Engineer: The target is a carrier domain-containing protein from Actinomycetes.

Target sequence: MTDTPSERPGADQIAAGVTAFLHERVKVTPDPEQDLFAAGLVSSMFAMELVVHLEREHDIVIAGPDLVLDNFRSVRRMTDLVLRLREEPVASGA

Starting antibody Fv, with heavy (HC) and light (LC) chains each numbered sequentially: VH: EVQLVQSGAEVKKPGESLKISCKGSGYTFTDSIIGWVRQMPGKGLEWMGMIYVGYDTSYYSEKFKVQVTISADKSISTAYLQWSSLKASDTAMYYCARDEPLESSYFDYWGQGTLVTVSS VL: DIVMTQTPLSLSVTPGQPASISCRSSQSFEEEVAQRLLHWYLQKPGQSPQLLIYELSNRFSGVPDRFSGSGSGTDFTLKISRVEAEDVGVYYCMQNQLALITFGQGTKVEIK

All structures and binding effects here are computed, and none has been measured.

Quick sanity check on HC Y52N with LC E31D: gain, loss, or wash?

Analyst: A large predicted gain, and this design becomes the reference. In CDR-H2, HC Y52 lies against target M45, M48 and E49 and hydrogen-bonds to the M45 backbone. The smaller asparagine touches only E49 and hydrogen-bonds to it, as HC T57 now does too. In CDR-L1, LC E31 has no steady contact, whereas aspartate forms a salt bridge with target R73. Both polar pairings plausibly help, but their contributions can't be separated.

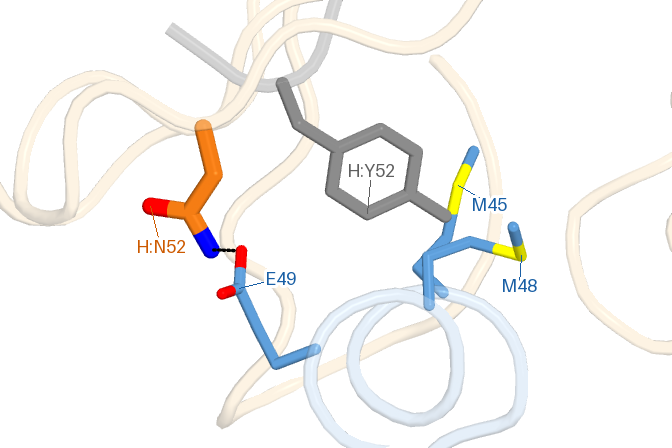
HC Y52N beside target M45, M48 and E49, with the old side chain gray, the new one orange and target residues blue. These views use one predicted model apiece and draw its polar contacts as dashes; the description keeps to bonds found in a majority of the models.

Engineer: Should I prioritize LC A34L with LC L100P when choosing which binders to make?

Analyst: No, predicted binding falls. Leucine at LC 34 turns a glancing contact with target L69 into packing, but proline at LC 100 gives up target L67, and nearby LC L98 loses its backbone hydrogen bond to target S44. Proline may distort CDR-L3, though neither mutation is tested alone.

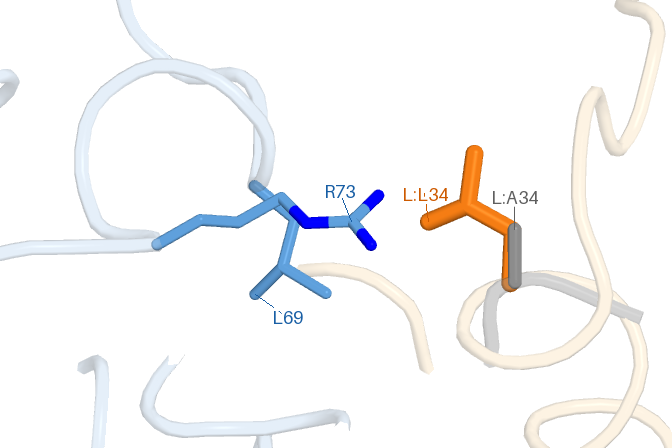
LC A34L near target L69 and R73.

Engineer: Does HC Y55W reduce the binder's affinity for the target?

Analyst: No, modeled affinity stays about the same. Either ring rests against target R25 and E49, so the larger indole seems to add nothing. The reference keeps tyrosine.

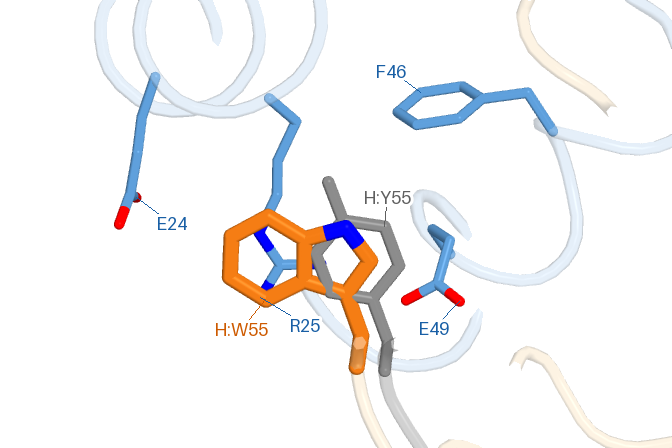
HC Y55W with target E24, R25, F46 and E49.

Engineer: Choose one label for LC L98R: beneficial, detrimental, or neutral.

Analyst: Detrimental, with a large predicted loss. This CDR-L3 leucine nestles among target A47, L67, V68, L69 and F72, and its backbone hydrogen-bonds to S44. With arginine, the binder can't be placed reliably, so its new contacts are unknown. The likely problem is burying a charge in a hydrophobic patch.

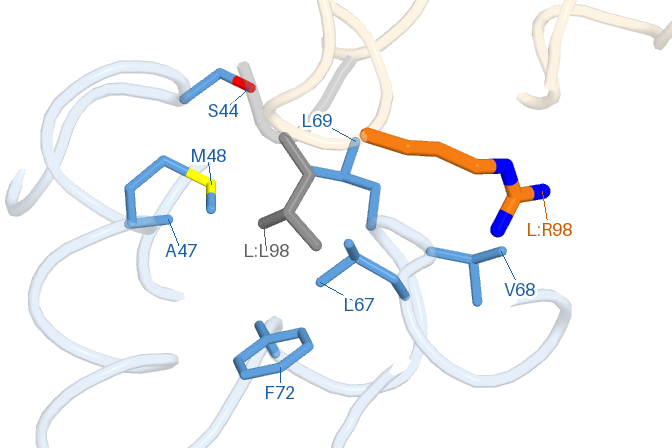
LC L98R, laid onto the reference pose, among target S44, A47, M48, L67, V68, L69 and F72.

Engineer: True or false: compared with the reference, HC I33Y with LC N96F changes binding very little.

Analyst: False; predicted binding deteriorates sharply. Both original residues touch target M45, and both replacements still do. The tyrosine adds a hydrogen bond to target E49 and the phenylalanine reaches M48, but HC T57 loses its hold on target E49 and V52. Two added rings may crowd the space around M45, although the blame can't be assigned to either.

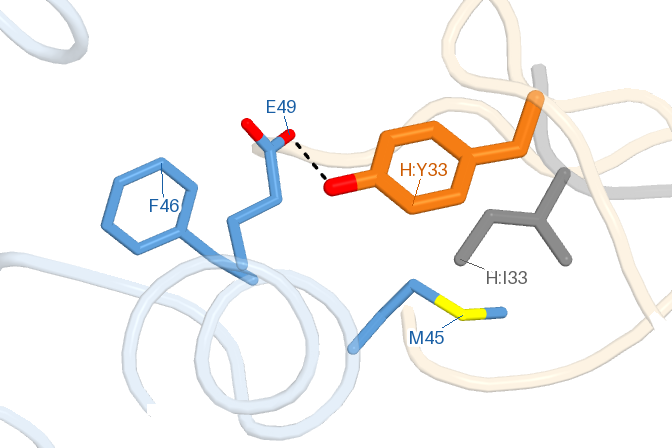
HC I33Y beside target M45, F46 and E49.

Engineer: Would one anticipate HC N52L binding less well than the reference?

Analyst: No, one would anticipate better binding, and this becomes the reference. Leucine gives up asparagine's hydrogen bond to target E49 but packs against both E49 and M48. HC T57 also lets go of E49, while HC Y55 leaves target R25, hydrogen-bonds to E49, touches V52 and bonds to R56 through its backbone. A nonpolar side chain appears to suit the M48 surface, with a neighbor satisfying the glutamate.

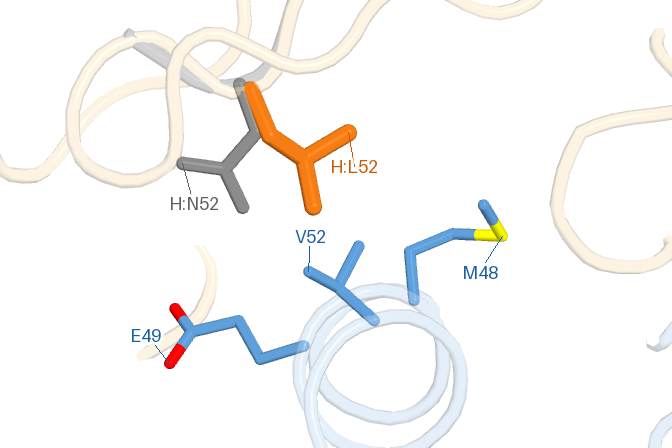
HC N52L with target M48, E49 and V52, the earlier binder laid onto the new pose.

Engineer: Quick check on HC Y55I: gain, loss, or wash?

Analyst: A predicted loss. Isoleucine retains the packing against target E49 and V52, but it has no hydroxyl to offer E49, and the backbone bond to target R56 also disappears. Since tryptophan is tolerated in an earlier reference, this position may prefer an aromatic side chain with a polar group.

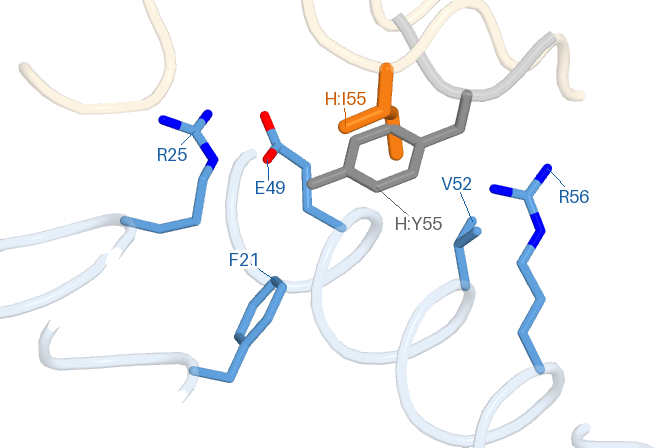
HC Y55I among target F21, R25, E49, V52 and R56.

Engineer: Should I prioritize HC D99N?

Analyst: Yes, predicted binding rises, and the mutation joins the reference. This CDR-H3 residue touches target M45 either way, so its own contacts don't explain the gain. Removing a charge beside a nonpolar methionine while keeping the shape may help. Elsewhere, HC D31 gains a salt bridge to target R25, HC L102 leans on that arginine, and the HC S104 backbone bonds to target S43, although HC I33 loses touch with M45.

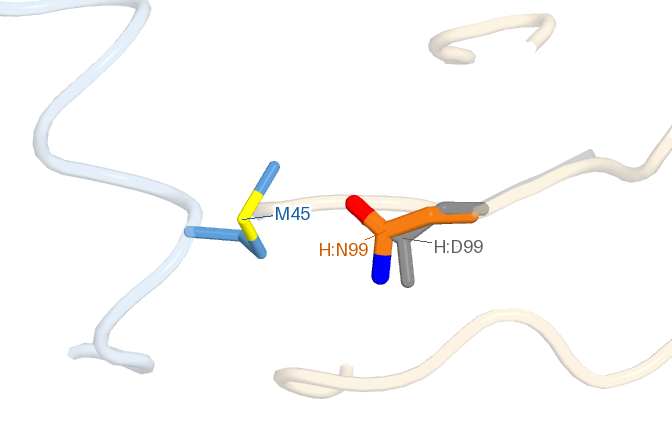
HC D99N next to target M45.

Engineer: Does LC R36N reduce affinity?

Analyst: No, computed affinity is roughly unchanged. The CDR-L1 arginine hydrogen-bonds to the backbone of target F37, while asparagine makes no lasting contact. That bond seems dispensable, perhaps because water can replace it. The reference keeps arginine.

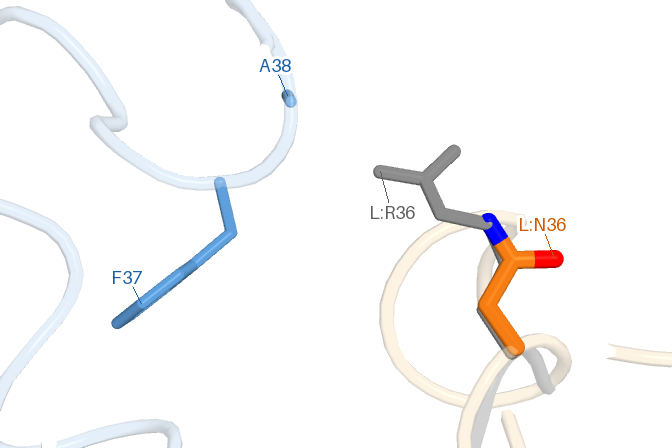
LC R36N near target F37 and A38.

Engineer: Which label fits HC Y59V: beneficial, detrimental, or neutral?

Analyst: Detrimental, by prediction. The CDR-H2 tyrosine spans target M48 and V52, a helical turn apart, while valine reaches only M48. The salt bridge from HC D31 to target R25 is among the other contacts lost. Valine is probably too short to cover this hydrophobic face.

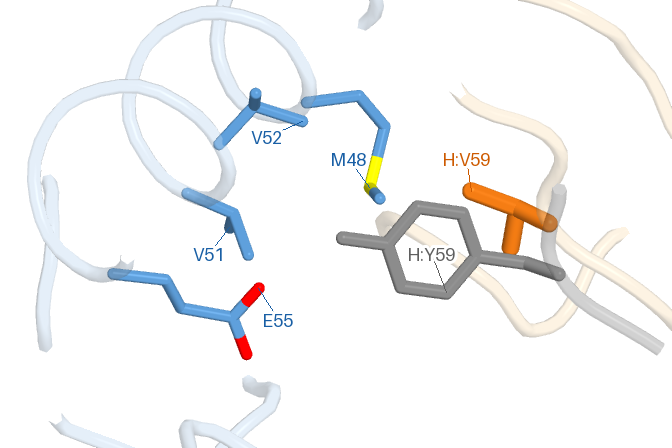
HC Y59V with target M48, V51, V52 and E55.

Engineer: True or false: LC D31E with LC V33R changes binding very little.

Analyst: False; modeled binding deteriorates. Returning LC 31 to glutamate removes the salt bridge with target R73. LC V33 sits against target F37, A38 and R73, and arginine trades that packing for a salt bridge to target D70, bringing its positive charge close to R73. The new pairing apparently can't offset the losses and the repulsion, but either mutation could be responsible.

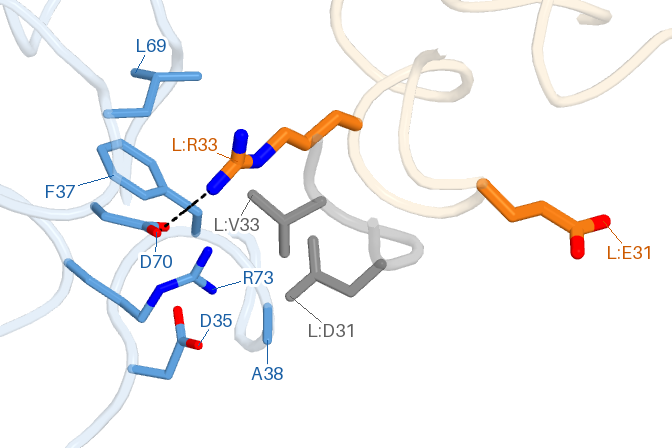
LC V33R and LC D31E among target D35, F37, A38, L69, D70 and R73.

Engineer: Would one expect LC Q97E to bind less well than the reference?

Analyst: No, comparable binding is expected. Both side chains touch target V68 and hydrogen-bond to the L69 backbone, and glutamate adds packing against L69. Its CDR-L3 neighbors gain backbone bonds to target S44, while HC D31 loses its salt bridge and HC P101 its bond to target S43. These shifts may cancel, and the reference keeps glutamine.

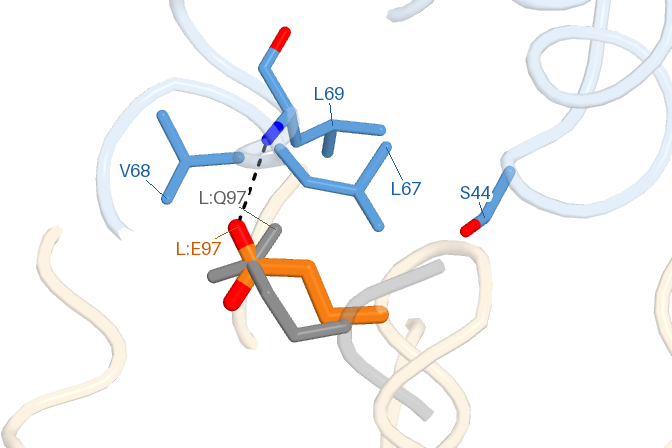
LC Q97E beside target S44, L67, V68 and L69.

Engineer: Sanity check on HC L52P: gain, loss, or wash?

Analyst: A large predicted loss. Leucine's contacts with target M48 and E49 vanish, and proline makes no steady ones of its own. HC Y55 also loses target V52 and R56, gaining a hydrogen bond to R25. Proline restricts the backbone and lacks an amide hydrogen, so it may reshape CDR-H2.

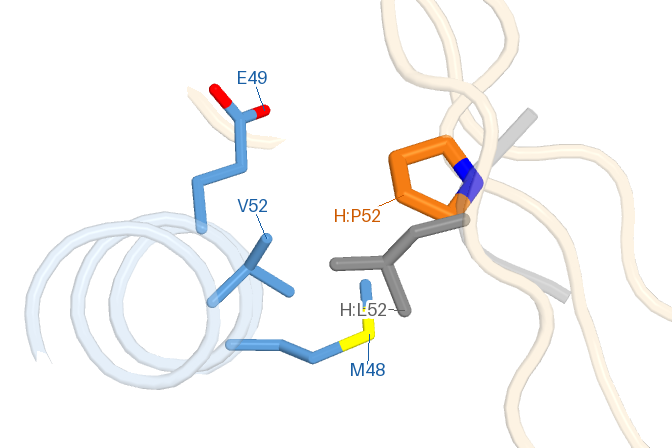
HC L52P near target M48, E49 and V52.

Engineer: Is LC N96V worth prioritizing?

Analyst: Not particularly; predicted binding is about the same. Asparagine and valine both touch target M45, suggesting that a compact side chain serves here whether polar or not. The reference keeps asparagine.

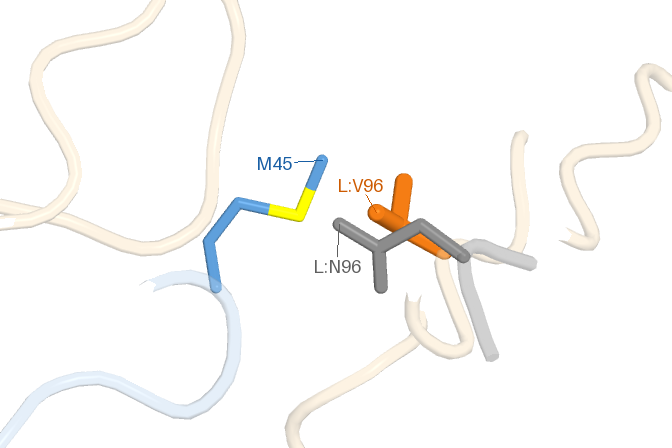
LC N96V next to target M45.

Engineer: Does HC N99V reduce affinity?

Analyst: Yes, it lowers predicted affinity. Valine touches target M45 just as asparagine does. HC I33 regains M45, and LC Q97 loses its bond to the target L69 backbone, but these contacts offer no clear explanation. Since asparagine outperforms both aspartate and valine, the position may favor a polar, uncharged side chain.

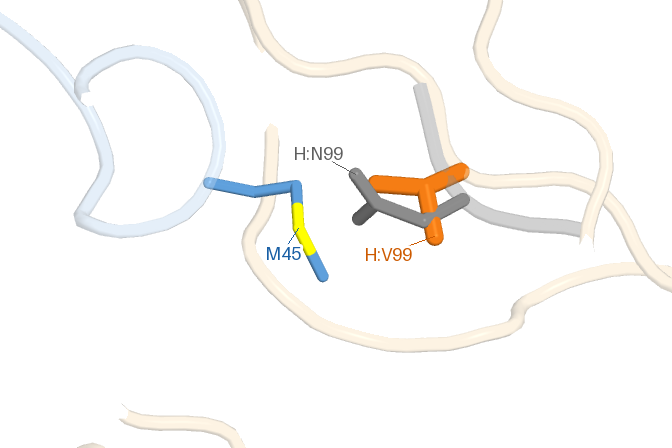
HC N99V beside target M45.

Engineer: Which design comes out best overall?

Analyst: The one carrying HC Y52L, HC D99N and LC E31D relative to the start. It is predicted to bind far better than the starting design, and its interface is modeled with confidence.

Its sequence: VH: EVQLVQSGAEVKKPGESLKISCKGSGYTFTDSIIGWVRQMPGKGLEWMGMILVGYDTSYYSEKFKVQVTISADKSISTAYLQWSSLKASDTAMYYCARNEPLESSYFDYWGQGTLVTVSS VL: DIVMTQTPLSLSVTPGQPASISCRSSQSFEDEVAQRLLHWYLQKPGQSPQLLIYELSNRFSGVPDRFSGSGSGTDFTLKISRVEAEDVGVYYCMQNQLALITFGQGTKVEIK

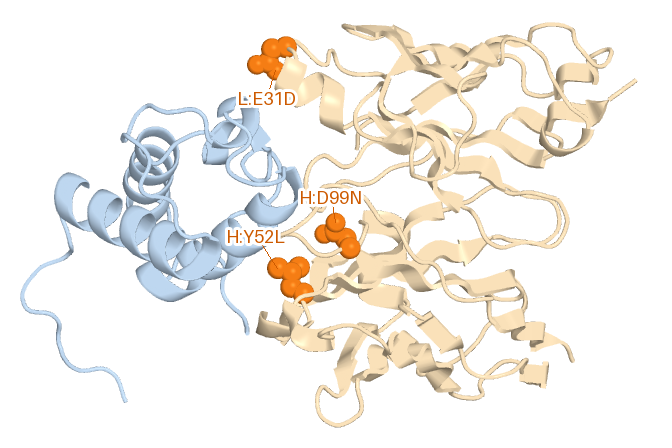
The whole final complex, with the target pale blue, the binder pale orange and side chains that differ from the start as orange spheres.

Engineer: What does this target want from a binder?

Analyst: The predictions favor covering two hydrophobic areas and pairing the charges at their edges. LC L98 fills the patch formed by target A47, L67, V68, L69 and F72. Along the helical face bearing target M48, E49 and V52, they favor leucine at HC 52, an aromatic capable of hydrogen bonding at HC 55, and tyrosine's reach at HC 59.

Around target M45, they favor neutral, polar asparagine at HC 99 and a compact residue at LC 96, alongside packing from HC P101 and HC F107. At the edges, LC D31 pairs with target R73 and HC D31 with target R25, though neither bridge is tested in isolation. LC 36 and LC 97 appear to allow some variation.

They argue most strongly against arginine at LC 98, proline at HC 52, and rings at HC 33 and LC 96 together. Smaller branched side chains at HC 55 or HC 59 and valine at HC 99 are also disfavored, as are the pairs that put proline in CDR-L3 or a positive charge beside target R73.